A single arginine stands out on this target site, because every other charged residue there is an acid. The target is a HEPN domain-containing protein from Rhodothermales, and the binder is a nanobody whose three loops (CDR1, CDR2 and CDR3) do most of the touching. Structures and outcomes here are all computed; nothing has been tested at the bench.

Target sequence: MSETSKSGEDPTEALLQKANQALDDASYLLEDDRVEAAMNRAYYAAFHAARAALLTEGEEPTSHAGILSRFSYHFVRTGRISEEVGKVLARAETDRNRADYDAFSVFEIQAAEDLVGDVSQFIEAVGQVIKNHRE

Starting nanobody: QVQLVESGGGLVQAEGSLRLSCLVSGDITTLHLMGWYRQAPGKQREFVARITFNGAANYADSVRGRFTISKDNSKKTLYLQMGSLQPEDTAVYYCRLYSSSGYWGQGTQVTVSS

The two are predicted to dock like this:
């Protein structure tokens, strides 16, 4: 019988895998100069990582605002994740909302590149928090 | 803070090779999304190559097949192997760690003579 992958049985690890996949997709989209798509995928990467972290606290908020609020409460205000790294989640949502709802917004490739870089750092910090929780 | 320092530039004849290095230091655990840019005199800085945290690489069309980007996390170093160099590759080469904090190296001069 086929063996189950490690990420397929653990919802926290599954969310981290989704985060890493979304980050890889964002990087690929930058190659094609797909700026708004890359920013959308970068936000999703950060979003899934934040959900993974919140699962370690027994929380599953169902709204983006809830995720931002509870992540800040459990991880940023406690110093488990620095304010600078934690800001990335809110900035990614703001940039995605502008891209989705502002018909006249224009985003340069550099903004998407910077967001993808910031999100990869965010995901690494979340991964460390999850690892520390399980020890 | 993070600091980036390029090295390995110099004068090389056409068809020659050079390997650039970018040492990353400071408060950083993993080399995230990183890249190389170049700026020839009187021109705007242009993209050369980018590498993701997973090692996937992307290149400008003008260097595809001739340049190779790579990294070594244990040494905190980004590399650019440049082959089949042409005079058009003459520029100051900069490494970049992608971040809203704007981390760039100071640049290293590459001069390709005919």
């Amino acid at each position: 019988m086929s063996e189950t992958s490690k990420s397929g049985e653990d919802p926290t690890e599954a969310l981290l895998q989704k985060a890493n996949q979304a980050l890889d997709d964002a990087s690929y989209l930058l190659e094609d100069d797909r700026v708004e798509a890359a920013m959308n995928r970068a936000y999703y990467a950060a979003f899934h990582a934040a959900r993974a972290a919140l699962l370690t606290e027994g929380e599953e908020p169902t709204s983006h605002a809830g995720i931002l609020s509870r992540f800040s409460y459990h991880f940023v205000r406690t110093g488990r994740i620095s304010e600078e790294v934690g800001k990335v989640l809110a900035r990614a949502e703001t940039d995605r909302n502008r891209a989705d709802y502002d018909a006249f917004s224009v985003f340069e490739i550099q903004a998407a590149e910077d967001l993808v870089g910031d999100v990869s750092q965010f995901i690494e910090a979340v991964g460390q928090v999850i690892k520390n929780h399980r020890e | 803070q993070v600091q980036l320092v390029e090295s390995g530039g110099g004068l090389v004849q056409a068809e020659g090779s050079l390997r650039l290095s970018c040492l990353v230091s400071g408060d950083i655990t993993t080399l995230h999304l990183m890249g190389w840019y170049r700026q020839a005199p009187g021109k705007q800085r242009e993209f050369v190559a980018r590498i993701t945290f997973n090692g996937a690489a992307n290149y400008a069309d003008s260097v595809r097949g001739r340049f190779t980007i790579s990294k070594d996390n244990s040494k905190k170093t980004l590399y650019l192997q440049m082959g089949s160099l042409q005079p058009e590759d003459t520029a100051v080469y900069y490494c970049r760690l992608y971040s809203s904090s704007g981390y760039w190296g100071q640049g290293t001069q590459v001069t390709v003579s005919s």

Numbering is sequential along each chain as shown. The arginine is target R91. Around it lie the acids D24, E31, E84, E113, D114, D118 and E124, with a smaller nonpolar patch formed by L23, L30 and V116. Almost all of this surface is helical. In the starting model, binder R50 (CDR2) and R96 (CDR3) form salt bridges with the acids, S99 and S100 (CDR3) hydrogen-bond to D118, and F53 (CDR2) and L33 (CDR1) cover L23 and V116. Each mutant below is compared with the best design so far.

## Mutant 1: Y98->K

Y98 sits in CDR3 of the binder, where its ring packs against target E113. The substitution puts a positive charge next to that acid. The Y98->K variant's affinity for the target is predicted to be far lower than that of the starting design, which stays the best design so far. The model finds no reliable placement for the mutant, so there are no new contacts to read. A likely reason is that lysine's charge does not replace the broad, largely nonpolar surface of tyrosine.

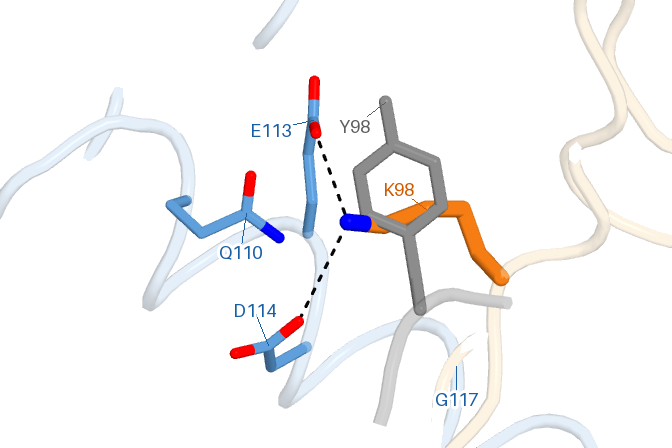
Y98->K, with the old side chain gray, the new one orange and target residues Q110, E113, D114 and G117 blue. These views use one predicted model apiece and draw its polar contacts as dashes; only those that persist from model to model count as bonds in the text.

## Mutant 2: L33->Y and N58->Q

L33 in CDR1 packs on target V116, and N58 in CDR2 packs on target E31. Both change here. In this double variant, recognition of the target is predicted to be better, and both substitutions are carried forward. Y33 now reaches L30, E113, V116 and G117, while Q58 still packs on E31. The larger aromatic side chain probably covers more of the nonpolar patch, though the two changes are not separated.

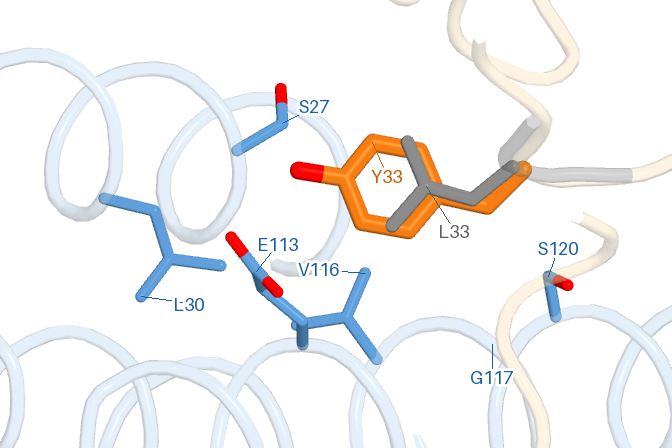
L33->Y beside target residues S27, L30, E113, V116, G117 and S120.

## Mutant 3: Y33->D and S101->T

Y33 is the tyrosine just described, packed over L30, E113, V116 and G117. S101, in CDR3, only grazes target E84. With Y33->D and S101->T together, the interaction with the target is predicted to be greatly weakened, and the best design so far is unchanged. No dependable pose emerges. Aspartate is small and negative, a poor match for a nonpolar patch bordered by E113, but the pair leaves the share of each substitution open.

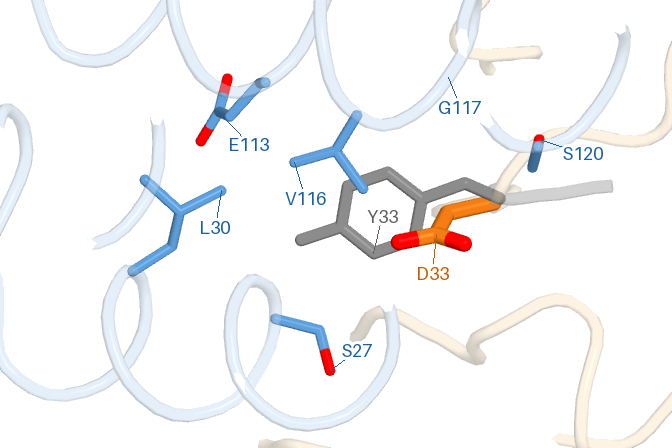
Y33->D laid onto the earlier design's pose, near target residues S27, L30, E113, V116, G117 and S120.

## Mutant 4: S99->G and S100->R

These CDR3 neighbors both hydrogen-bond to target D118, S100 through its backbone as well. What S99->G with S100->R does to binding is, by prediction, weaken it, so neither is kept. G99 makes only slight contact around D118. R100 keeps the backbone hydrogen bond but lies against target R91, and binder Y37 gains a hydrogen bond to E113. The likely problem is like charge: R100 meets the one basic residue in the site. Losing the S99 side chain may contribute too.

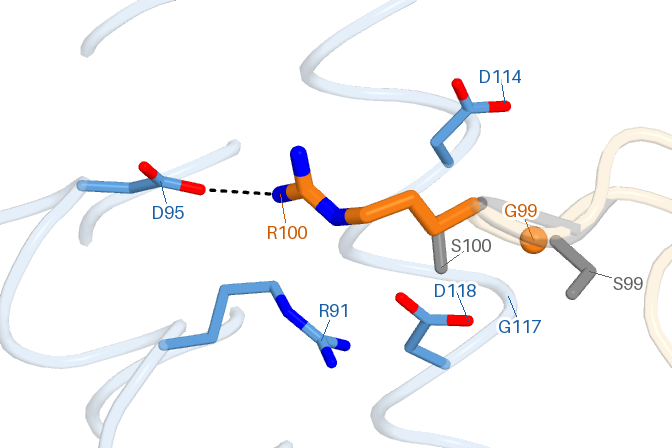
S99->G and S100->R near target residues R91, D95, D114, G117 and D118.

## Mutant 5: N54->G, S99->R and S100->N

N54 in CDR2 hydrogen-bonds to target D24 and packs on it; S99 and S100 hold D118 as before. Relative to the best design so far, this triple variant is predicted to strongly disfavor complex formation with the target, and it is set aside. The interface cannot be modeled with confidence. Glycine has no side chain with which to hold D24, which may be part of the cause, but three changes at once cannot be told apart.

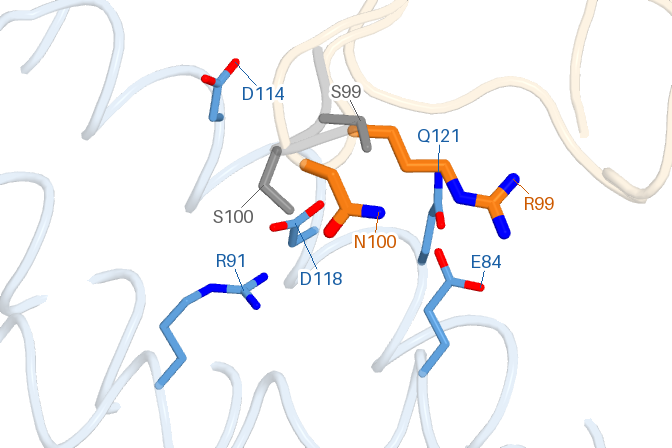
S99->R and S100->N laid onto the earlier design's pose, near target residues E84, R91, D114, D118 and Q121.

## Mutant 6: S101->H

S101 in CDR3 lies at the margin of the contact, with only a light touch on target E84. The S101->H variant is built from the best design so far, and toward the target it is predicted to be neither stronger nor weaker. The best design so far keeps its serine. H101 does gain a hydrogen bond to E84, a natural partner for a polar ring. Why that brings no predicted benefit is not visible in the contacts.

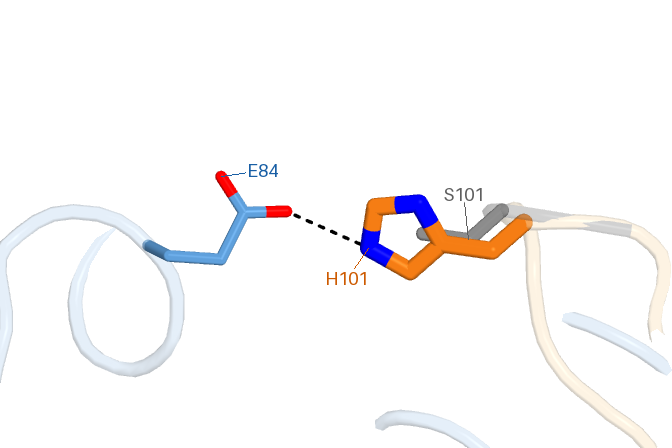
S101->H beside target residue E84.

## Mutant 7: R50->K and S99->W

R50 in CDR2 forms a salt bridge with target E113, and S99 in CDR3 hydrogen-bonds to D118. The affinity of the R50->K, S99->W variant is predicted to be far lower than that of the best design so far, which stands. The mutant has no trustworthy pose. Lysine keeps the positive charge at position 50, so the bulk of tryptophan in place of a small serine is the more obvious suspect, but this pair does not prove it.

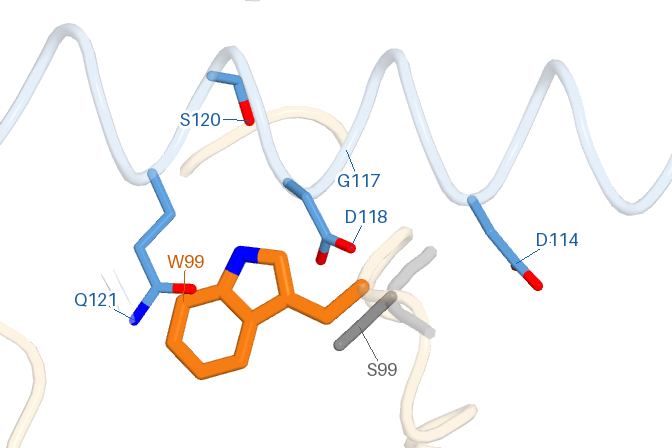
S99->W near target residues D114, G117, D118, S120 and Q121.

## Mutant 8: F53->L and S99->K

F53 in CDR2 packs on target N20 and L23. S99 again starts from its hydrogen bond to D118. In the F53->L, S99->K variant, recognition of the target is predicted to be much poorer, and neither substitution is carried forward. The binding mode is not resolved. K99 might be expected to welcome D118, so charge alone does not explain the result; a long side chain may simply fit poorly where serine sat.

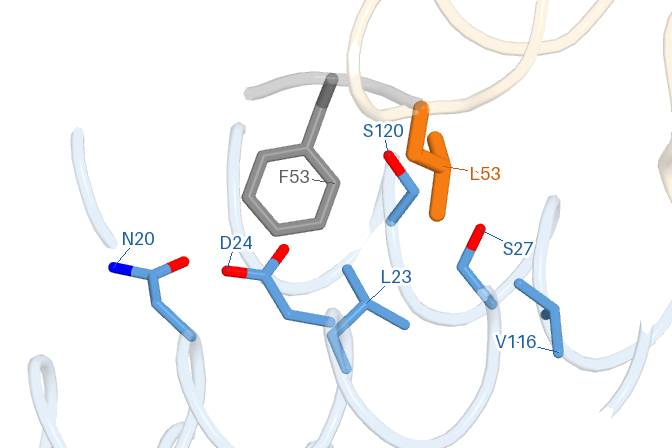
F53->L near target residues N20, L23, D24, S27, V116 and S120.

## Mutant 9: H32->N and F53->Q

H32 in CDR1 packs on target S120, Q121 and E124, while F53 still covers N20 and L23. Both are replaced by amide side chains. In this variant, the interaction with the target is predicted to be strengthened, and N32 and Q53 join the best design so far. Q53 hydrogen-bonds to N20 and S120 and still packs on L23; its backbone bonds to D24. N32 touches little, but T29 and T30 gain hydrogen bonds to Q121. Glutamine probably suits the mixed, partly polar surface under position 53, though the two substitutions are not tested apart.

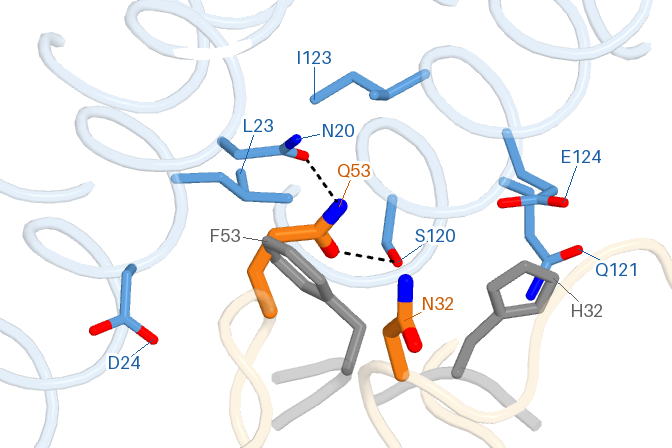
H32->N and F53->Q near target residues N20, L23, D24, S120, Q121, I123 and E124.

## Mutant 10: Y98->L

Y98 in CDR3 still packs on target E113, and here it becomes leucine with nothing else altered. What Y98->L does to binding is, by prediction, weaken it, so Y98 stays. L98 still packs on E113. N32, Y37 and S101 gain hydrogen bonds to S120, E113 and E84, while T29 and T30 lose theirs to Q121. With gains and losses on both sides, the contacts do not clearly explain the result.

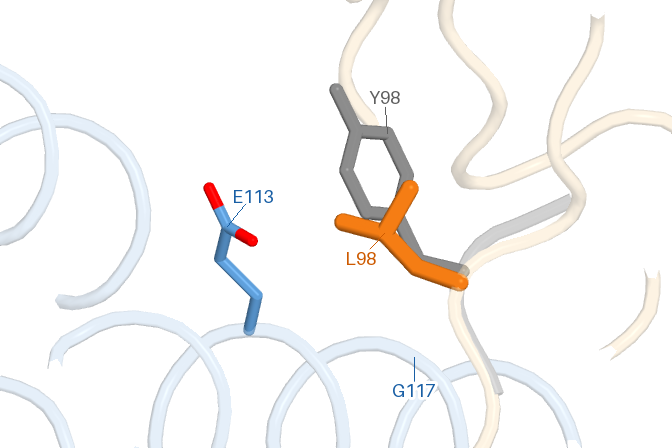
Y98->L beside target residues E113 and G117.

## Mutant 11: L97->E and S99->G

L97 in CDR3 makes slight contact with target Q121, and S99 hydrogen-bonds to D118. Relative to the best design so far, L97->E with S99->G is predicted to strongly disfavor complex formation with the target, and neither is kept. E97 touches Q121 no more than leucine did, G99 loses the hydrogen bond, and T29 and T30 let go of Q121. Another negative charge facing an acidic surface is a plausible cause, mixed here with the loss of the serine side chain.

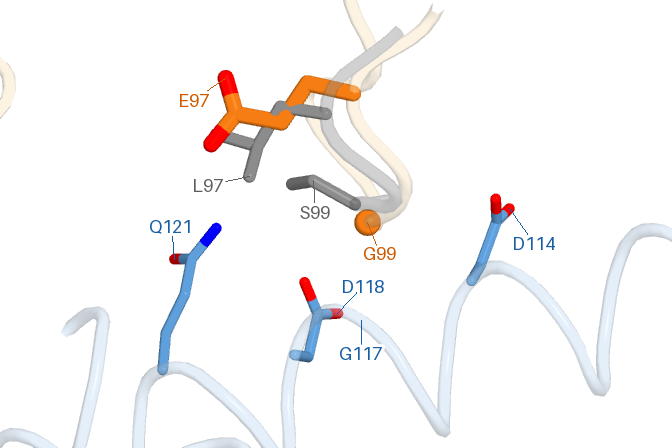
L97->E and S99->G near target residues D114, G117, D118 and Q121.

## Mutant 12: Y33->D

Y33 in CDR1 now packs on target S27, V116 and G117. This time the aspartate comes alone. The Y33->D variant is built from the best design so far, and toward the target it is predicted to be by far the weaker binder. The design keeps Y33. Once more the model offers no firm pose. With no second change to share the blame, a small acidic side chain at position 33 looks unsuited to this patch.

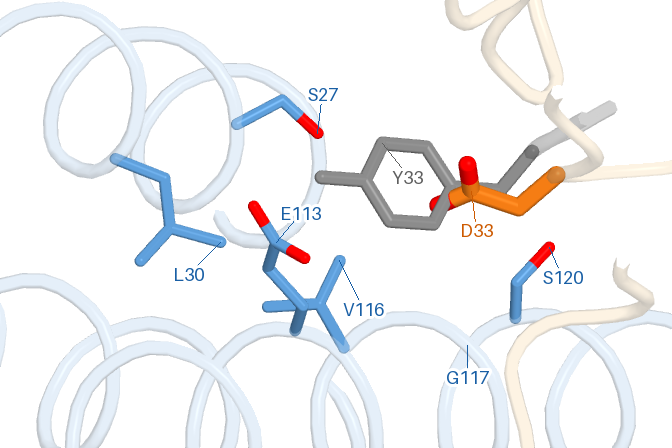
Y33->D near target residues S27, L30, E113, V116, G117 and S120.

## Mutant 13: N32->V and Y98->A

N32 in CDR1 lightly touches target S120 and E124; Y98 in CDR3 packs on E113. The N32->V, Y98->A variant's affinity is predicted to be lower than that of the best design so far, which is retained. V32 grazes S120 alone, and A98 has only slight contact around E113. T30 gains a hydrogen bond to E124, but the ones T29 and T30 made to Q121 disappear. Alanine is probably too small to fill the space of tyrosine, though V32 may also matter.

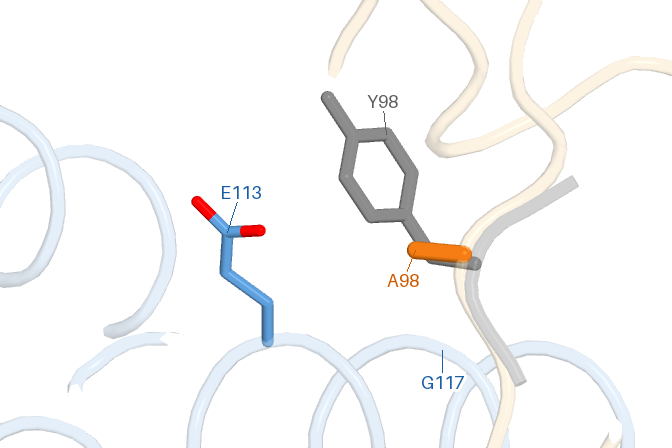
Y98->A beside target residues E113 and G117.

## Mutant 14: T30->R and N32->M

T30 in CDR1 packs on target Q121 and E124 and bonds to Q121 through its backbone; N32 is still in light contact with S120 and E124. In the T30->R, N32->M variant, recognition of the target is predicted to be essentially intact, and the best design so far is left unchanged. R30 forms a salt bridge with E124 and M32 packs on S120, but T29 and T30 lose their hydrogen bonds to Q121, and T52 loses one to D24. The new charge pairing is perhaps offset by those losses.

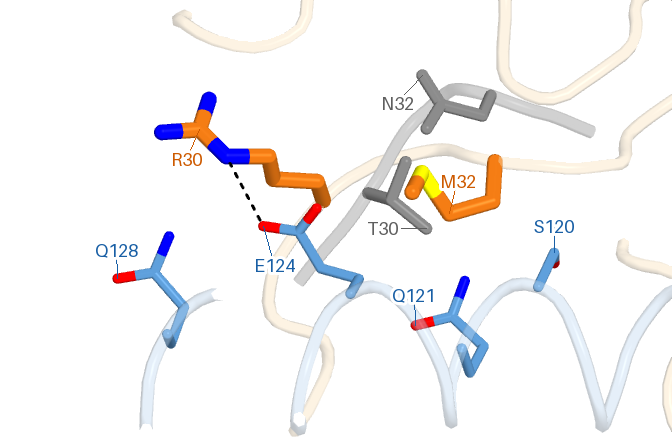
T30->R and N32->M near target residues S120, Q121, E124 and Q128.

## Mutant 15: Y33->L, Q58->N and Y98->L

Y33 packs on target S27, V116 and G117. Q58 hydrogen-bonds to S27 and E31 and packs on Y28, and Y98 packs on E113. The first two substitutions restore starting residues. In this triple variant, the interaction with the target is predicted to be strengthened, and all three are carried forward. L33 packs on V116 and G117 while its backbone bonds to S120; N58 keeps a hydrogen bond to S27; L98 stays on E113. T29 and T30 shift their hydrogen bonds from Q121 to E124. Leucine at 33 suits a nonpolar patch, but no single change can be credited.

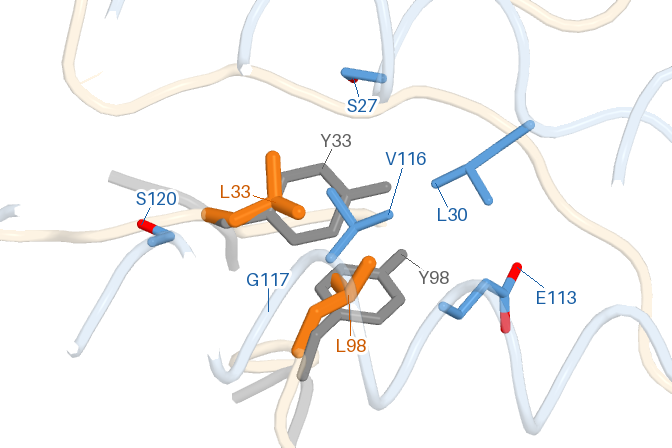
Y33->L and Y98->L near target residues S27, L30, E113, V116, G117 and S120.

## Mutant 16: N32->L

N32 in CDR1 now packs on target S120 and Q121. Leucine replaces it, alone. What N32->L does to binding is, by prediction, strengthen it, and L32 enters the best design so far. L32 packs on Q121 and E124, and N54 gains a hydrogen bond to the backbone of N20, although T29 and T30 lose theirs to E124. The likely benefit is nonpolar contact with the carbon portions of those two long side chains.

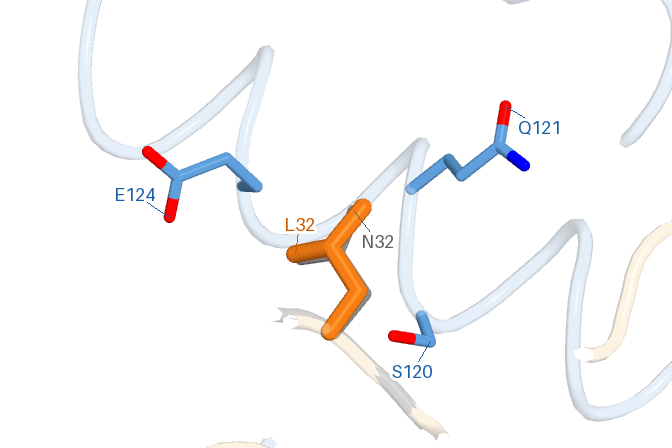
N32->L near target residues S120, Q121 and E124.

## Mutant 17: R96->N and S99->Y

R96 in CDR3 packs on target E113 and forms salt bridges with E113 and D114. S99 now hydrogen-bonds to Q121. Relative to the best design so far, R96->N with S99->Y is predicted to strongly disfavor complex formation with the target, and both are dropped. No settled pose is available. Asparagine carries no charge and cannot replace the salt bridges, which probably matters, but the bulky Y99 arrives at the same time.

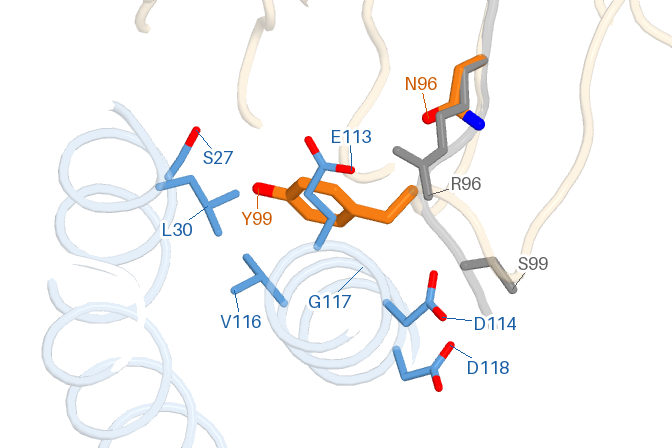
R96->N and S99->Y laid onto the earlier design's pose, near target residues S27, L30, E113, D114, V116, G117 and D118.

## Mutant 18: L98->H

L98 in CDR3 packs on target E113. The L98->H variant is built from the best design so far, and toward the target it is predicted to be much the weaker binder. L98 remains. H98 only skims E113, G117 and D118, and S100 no longer packs on D114. A polar ring probably makes a poorer cover here than leucine's nonpolar side chain.

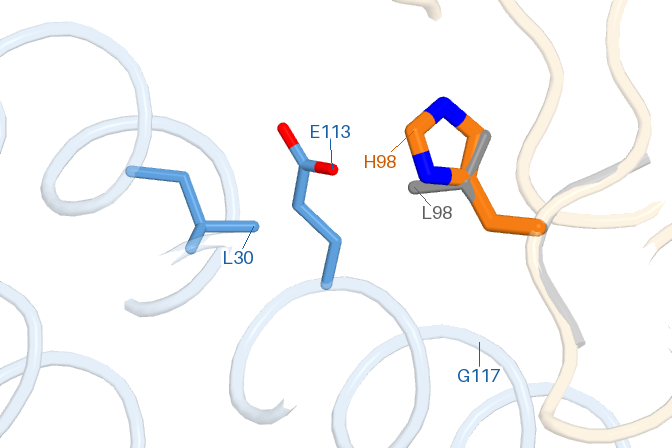
L98->H near target residues L30, E113 and G117.

The overall best is therefore the design reached with N32->L. It differs from the start at three positions, with L32, Q53 and L98, and is predicted to bind far better than the starting nanobody.

Final nanobody: QVQLVESGGGLVQAEGSLRLSCLVSGDITTLLLMGWYRQAPGKQREFVARITQNGAANYADSVRGRFTISKDNSKKTLYLQMGSLQPEDTAVYYCRLLSSSGYWGQGTQVTVSS

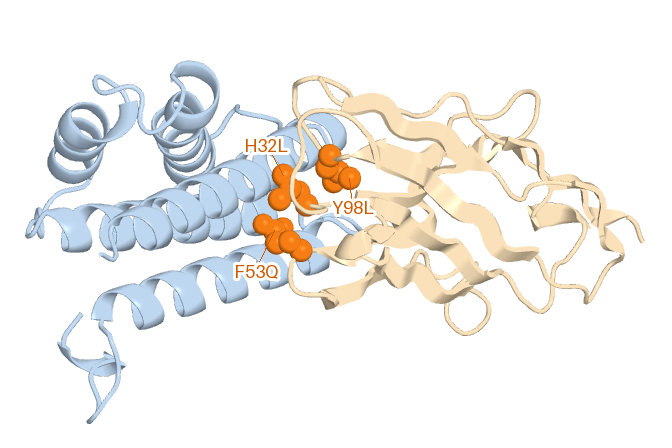
The whole final complex, target pale blue and binder pale orange, with the side chains that differ from the start as orange spheres.

## What this target wants from a binder

The predictions favor a binder that answers the acids with positive charge and covers the small nonpolar patch between them. In the final model R96 holds E113 and D114, and R64 in the framework pairs with E31. R50 now hydrogen-bonds to S27. Keeping R50 and R96 is the cautious choice, since each was changed only alongside a substitution at S99.

Position 33 wants a nonpolar or aromatic side chain over V116 and G117. Leucine and tyrosine both appear in improved designs; aspartate fails badly in the predictions, even alone. Position 32 favors leucine, the one substitution there tested by itself. Position 98 needs nonpolar cover over E113: leucine serves in the final design, though it scored poorly in an earlier background, so its value depends on its surroundings. Lysine and histidine both look poor there.

Position 53 does well with glutamine, which reaches S120 while packing on L23. N54 is worth keeping for D24 and N20, and position 58 accepts asparagine or glutamine.

S99 and S100 are best left small and polar. Every variant that changed S99 is predicted to be worse, whether the newcomer was glycine, arginine, lysine, tryptophan or tyrosine, though always in company with another change. Avoid placing positive charge against R91, adding acids to the binder's face, or expecting a new hydrogen bond at the margin, as at S101, to improve binding by itself.